Mutating a minibinder against a DGC domain protein

The target is a DGC domain protein from Methanomicrobiales.

Target sequence: MAFTVITCSGVSNTGKLTAQTGPALMRRCGGRIEACIAATRPTAALETAVRHADRILVLDGCGDCCGRKKLRALGVEPHLHIVATDCGIVKNGMAEPRFDEIERLSAAVMDAIRG

Starting binder sequence: QSKKTLIKKMQKILKDLAKEIYDIDPEIAESLAEVANGNDVKSMEKGYKALDKFVDKTDDDNEERKELIEEFKSLFKRLKQ

A model of the two together, with the target as the first chain:
Amino acid sequence: MAFTVITCSGVSNTGKLTAQTGPALMRRCGGRIEACIAATRPTAALETAVRHADRILVLDGCGDCCGRKKLRALGVEPHLHIVATDCGIVKNGMAEPRFDEIERLSAAVMDAIRG
Amino acid sequence: QSKKTLIKKMQKILKDLAKEIYDIDPEIAESLAEVANGNDVKSMEKGYKALDKFVDKTDDDNEERKELIEEFKSLFKRLKQ
């Protein structure tokens, strides 16, 4: 059982954090995460990714939930939904994601896919 | 690239972004348009702060705007060197 991660990939620190964390997790998780795609991709690409997904994890940066909203527009409910700001990460405009924030979000994702 | 060239590119980006975000946040859009008329480092600093406020309020998922914002950040970093 493997997850396809759909990342918010917004321009804020937390949006960029999702874009950096998804691919990093693919490299770390040994097949538990089989694909990562940005929610900013064209609708047809998202539909294809969802159709091929075993399980879907949406990784949003903040409470705007851009990734979740795009999936709902496709009629799709994710199996897991993680919001970076719910994990103790603070939205801070155009600041670059910090390494400790990447590690914190990664840990939250790894904990969620275990459970 | 000279500071004059960097500022000119940054001015164009601020004007383009002002048009793009007007329907989202007209107050910030107007601020961007105003500071884009400035041709000095201080005006570009004001532009950076206005964009930072916009991004903090709204997680923008438009790819064209993301590219413009990232280019502005890159140019700003070079301007401040």

All structures and effects described here are predicted rather than measured, and real binding may differ.

What does D61K, in a binder loop, do to the starting design?

Result: Predicted binding is much weaker. Asp61 only grazes the target's Thr40 and Lys70, yet with lysine the binder has no reliable placement. Repulsion from Lys70 is a possible cause.

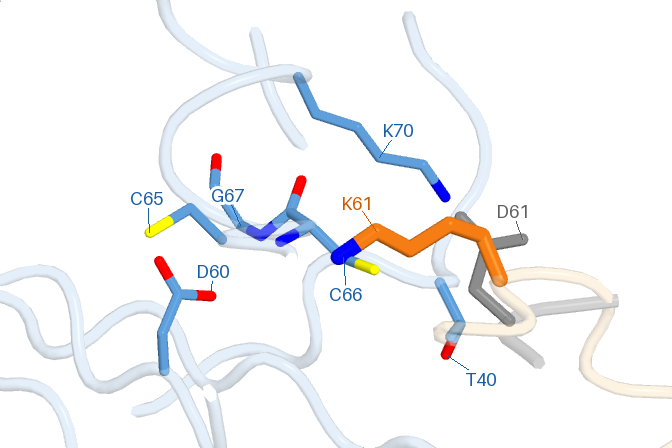
D61K overlaid on the earlier pose, with the old side chain gray, the new one orange and target residues, including Thr40 and Lys70, blue. The close-ups each come from a single predicted structure, whose polar contacts are dashed; the text counts only contacts that most of the models share.

How does D52V, in the binder's third helix, fare?

Result: It is predicted to be very harmful. Asp52 hydrogen-bonds to the backbone of target Met94. Valine's side chain cannot do this, which may be why the variant's position becomes uncertain.

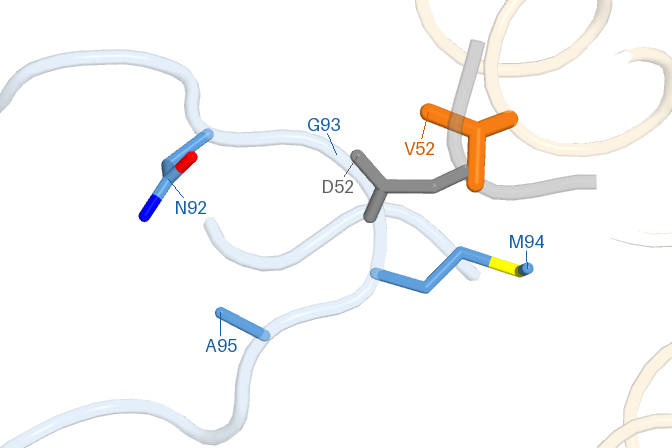
D52V beside target Asn92, Gly93 and Met94.

What about D56M, one turn along that helix?

Result: The mutation is expected to enhance affinity and is carried forward. Asp56 rests against target Gly93 and hydrogen-bonds to its backbone. Methionine gives up that bond, keeps a backbone hydrogen bond to target Lys91, and lies along Lys91, Asn92 and Gly93. The broader packing probably outweighs the loss.

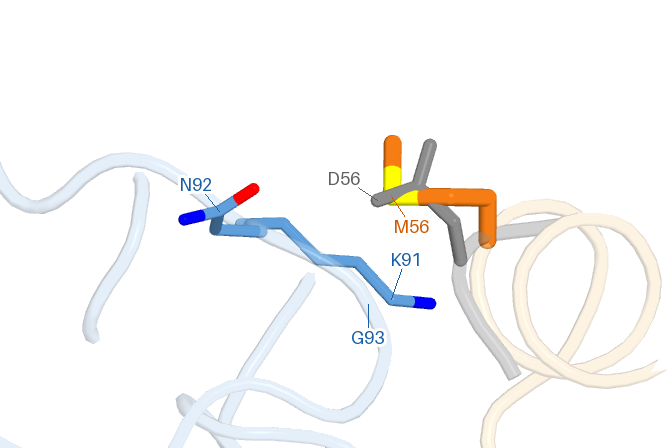
D56M beside target Lys91, Asn92 and Gly93.

What happens with D59I, in the loop after the third helix?

Result: Predicted binding is far weaker than for the best design so far. Asp59 touches target Gly10 and hydrogen-bonds to the Val11 and Ser12 backbones and the Ser12 side chain, while its own backbone bonds to target Asp64. Isoleucine yields no dependable complex, probably because a hydrocarbon cannot replace the carboxylate's bonds.

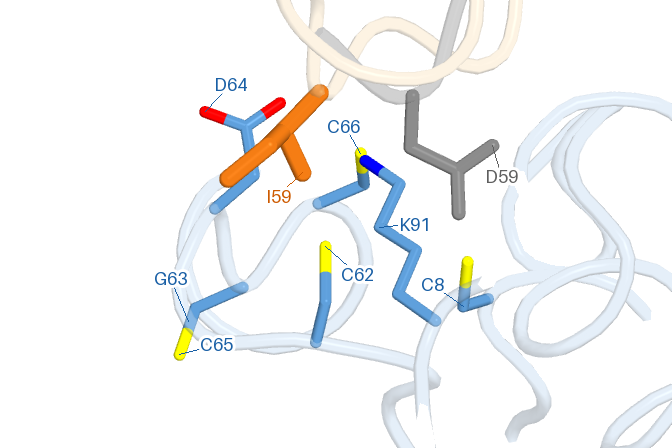
D59I overlaid on the earlier pose, near target Cys8, Cys62 and Asp64.

How does the fourth helix take K66Q/I69K?

Result: The pair is expected to reduce affinity. Lys66 and Ile69 both contact target Val11, and Lys66 also bonds to the backbone of target Ser9. The variant's placement is uncertain. A charge at position 69 may suit Val11 poorly, but either mutation could be responsible.

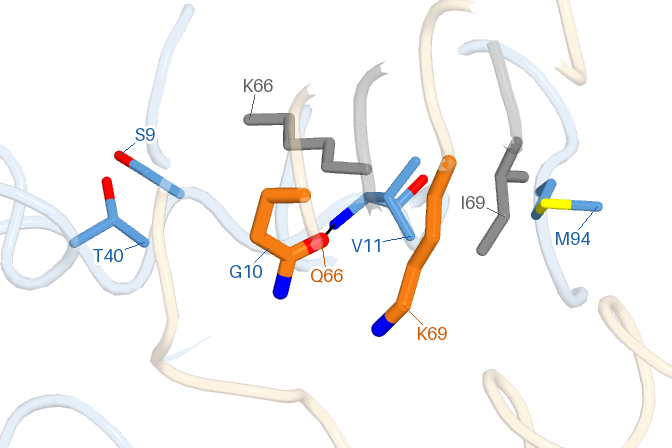
K66Q/I69K near target Ser9, Val11 and Met94.

Back in the third helix, what does V55N do?

Result: It is predicted to be strongly harmful. Val55 nestles among target Val11, Ser12, Gly93 and Met94, and with asparagine no clear binding arrangement emerges. Burying a polar amide on this partly nonpolar surface is probably costly.

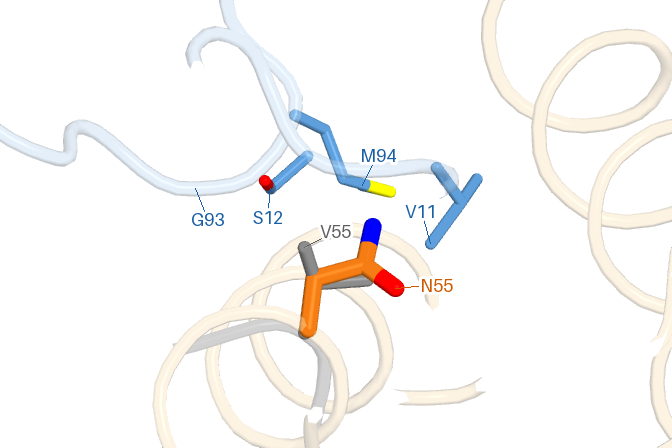
V55N overlaid on the earlier pose, among target Val11, Ser12, Gly93 and Met94.

What is the effect of E71Q, in the fourth helix?

Result: It is predicted to be harmless, but brings no gain and is not kept. Neither glutamate nor glutamine makes lasting contact with the target, which fits the indifference to charge here.

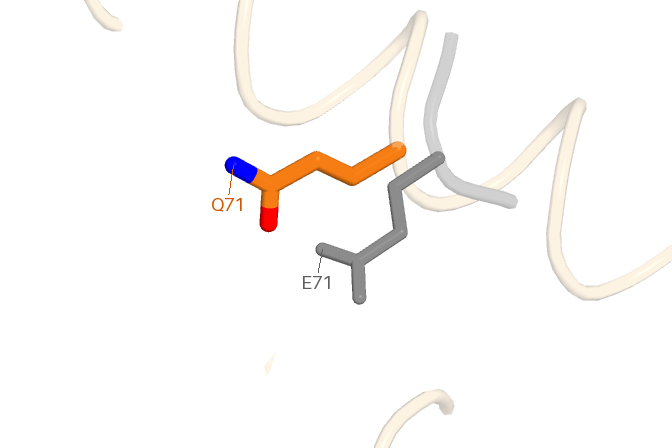
E71Q, with no target residue near enough to draw.

How does L51F/D59G, spanning the third helix and the next loop, compare?

Result: Expected affinity falls sharply. Leu51 normally leans on target Met94, but this variant cannot be placed reliably. Glycine removes the hydrogen-bonding side chain of binder Asp59, a likely cause given D59I, although the bulkier phenylalanine may contribute.

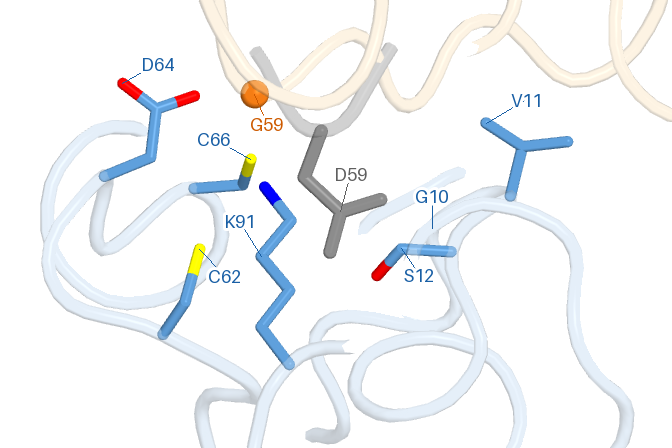
D59G overlaid on the earlier pose, near target Gly10, Val11, Ser12 and Asp64.

What follows from M56I, in the third helix?

Result: Predicted binding is much weaker, so methionine stays. Met56 stretches along target Lys91 to Gly93, whereas isoleucine leaves the binder's position in doubt. Hydrophobicity alone seems insufficient: a shorter, branched side chain may not follow this surface as flexible methionine does.

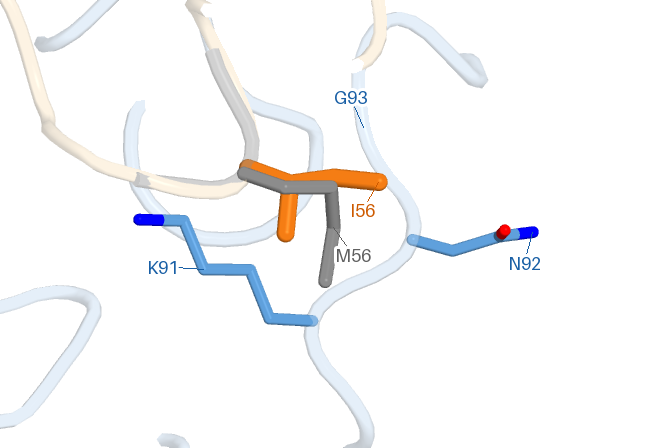
M56I beside target Lys91, Asn92 and Gly93.

And V55Y, one residue earlier?

Result: Predicted binding is about the same, and valine stays. Tyrosine retains contact with target Val11, Gly93 and Met94 and the backbone bond to Lys91, but leaves Ser12. Binder Asp59 now packs against Ser12, and binder Thr58 gains a backbone bond to Lys91 as Met56 stops packing there. These shifts may balance out.

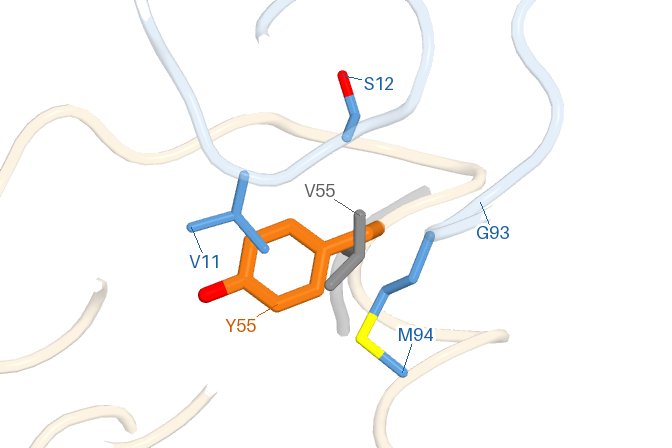
V55Y among target Val11, Ser12, Gly93 and Met94.

What does V55A do at the same position?

Result: It is predicted to be helpful and joins D56M in the best design so far. Alanine loses contact with target Val11 and Met94 but keeps Ser12, Gly93 and the backbone bond to Lys91. Binder Asp59 gains contact with target Cys8, while binder Asp61 reaches Gly10 and takes over Asp59's bond to the Val11 backbone. The smaller side chain may let the neighbouring loop settle better.

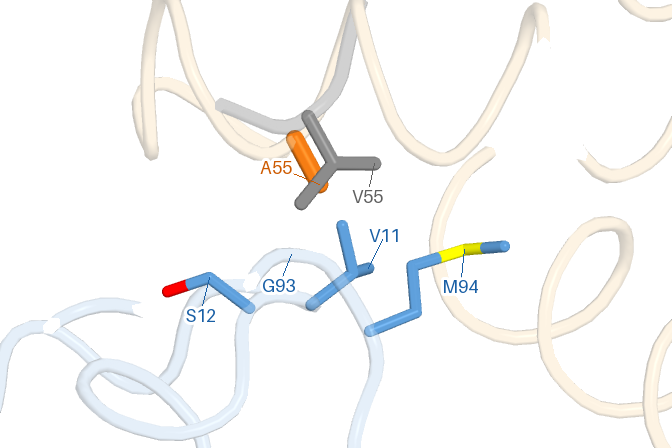
V55A among target Val11, Ser12, Gly93 and Met94.

How does A29S/E70R, in the second and fourth helices, fare?

Result: This variant is expected to reduce affinity greatly. Ala29 has no persistent target contact, while Glu70 forms a salt bridge with target Lys16. Arginine would put like charges together there, which may explain why no convincing complex emerges, though A29S cannot be ruled out.

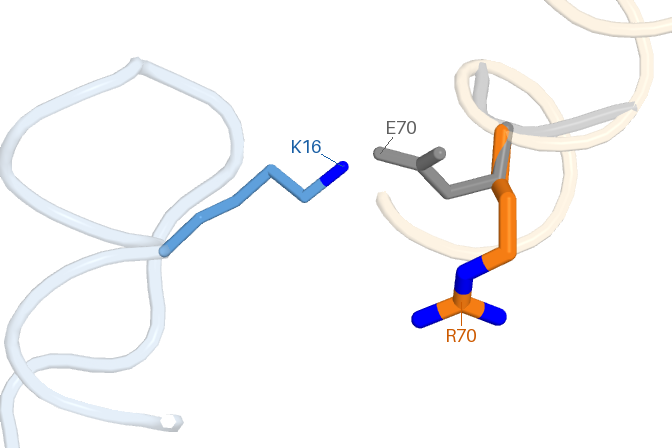
E70R overlaid on the earlier pose, beside target Lys16.

What about N62S/K66V, in the loop and fourth helix?

Result: Predicted binding is stronger, and both mutations are kept. Ser62, like the asparagine, only brushes target Thr40. Val66 keeps lysine's contact with target Val11 but loses those with Ser9 and Thr40. Meanwhile binder Glu63 trades a hydrogen bond to Thr40 for a salt bridge with target Arg41. That bridge and the nonpolar valine pairing may both help, but neither mutation can be credited alone.

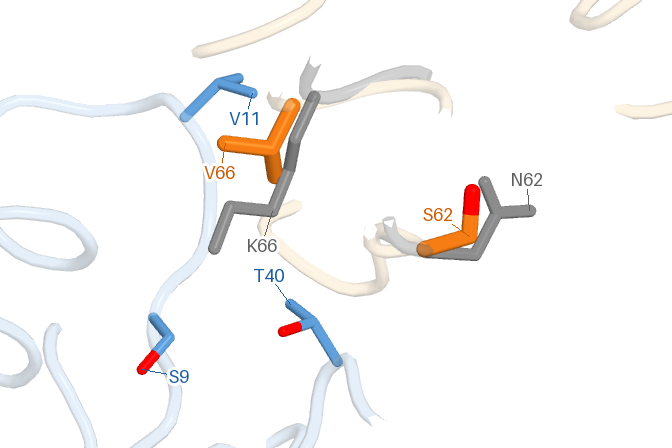
N62S/K66V near target Ser9, Val11 and Thr40.

What comes of V66Y/I69L, both in the fourth helix?

Result: Together they are predicted to be very harmful. Both positions still touch target Val11, and Tyr66 adds target Gly10, while binder Asp61 stops packing against Val11. These modest changes do not explain so large an effect.

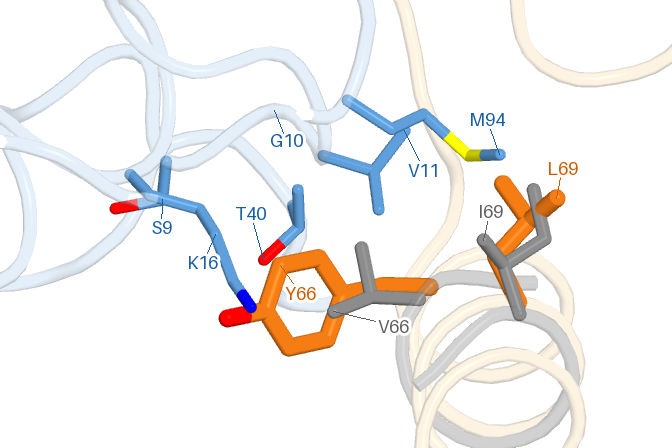
V66Y/I69L near target Gly10, Val11 and Met94.

How does M56N/S62D, in the third helix and loop, turn out?

Result: Predicted binding weakens greatly. Asn56 bonds to target Lys91 and Gly93, as the original aspartate does, but lacks methionine's packing, and Asp62 loses the faint contact with target Thr40. The binder loop gains bonds to the target's Val11 backbone but loses packing against Cys8 and Gly10, and the salt bridge between binder Asp60 and target Lys70 breaks. Losing methionine plausibly matters, though S62D may share the blame.

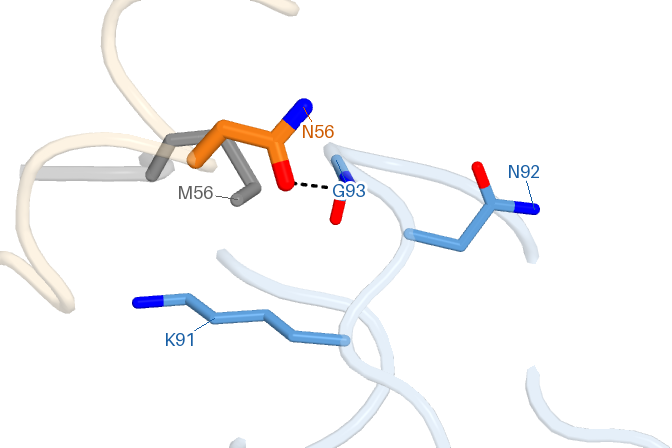
M56N beside target Lys91, Asn92 and Gly93.

What does Y48Q/L51R do in the third helix?

Result: It is expected to reduce affinity substantially and is not kept. Tyr48 and Leu51 both press against target Met94. Arg51 still does, but Gln48 hardly reaches it, and binder Lys73 loses its packing there too. Met94 probably prefers a fuller, less polar covering, although the two mutations are not tested separately.

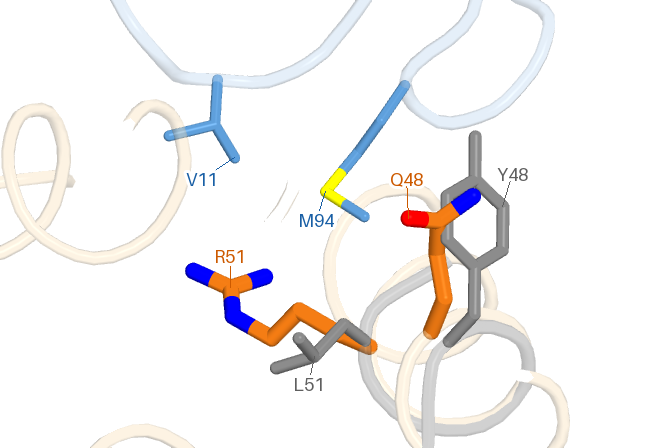
Y48Q/L51R near target Val11 and Met94.

The best design overall carries V55A/D56M/N62S/K66V. Its predicted binding is much stronger than that of the starting design, and its interface is modelled with confidence.

Final binder sequence: QSKKTLIKKMQKILKDLAKEIYDIDPEIAESLAEVANGNDVKSMEKGYKALDKFAMKTDDDSEERVELIEEFKSLFKRLKQ

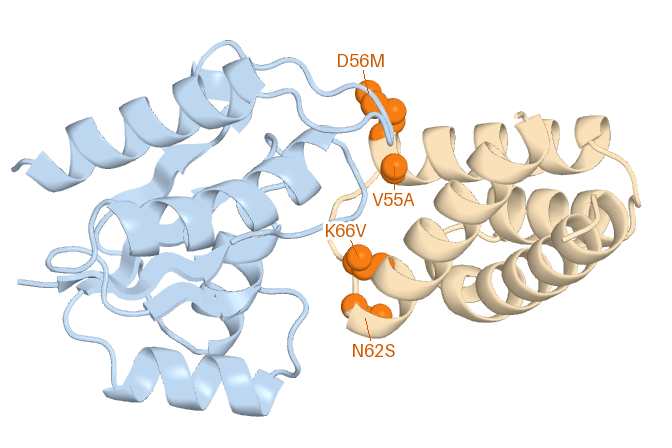
The final complex, with the target pale blue, the binder pale orange and side chains that differ from the start as orange spheres.

For this target, the predictions favor a binder that covers two loops, Cys8 to Ser12 and Lys91 to Met94. On the binder, that means hydrophobic Tyr48 and Leu51 against target Met94, and a long, flexible methionine at position 56 along target Lys91 to Gly93. Position 55 does best with small alanine, although valine and tyrosine are tolerated. Nonpolar Val66 and Ile69 cover target Val11, with Val66 favored in combination with Ser62.

The favored polar contacts come from binder Asp52, bonding to the backbone of target Met94, and binder Asp59 and Asp61, bonding to target Ser12 and Val11. In the final model, binder Asp60, Glu63, Glu70 and Lys73 also form salt bridges with target Lys70, Arg41, Lys16 and Glu96, respectively.

The predictions argue against hydrophobic replacements for binder Asp52 or Asp59, lysine at 61, asparagine at 55 and isoleucine at 56. On the less certain evidence of paired mutations, they also discourage polar residues at 48 and 51, lysine at 69, arginine at 70, and tyrosine at 66 together with leucine at 69.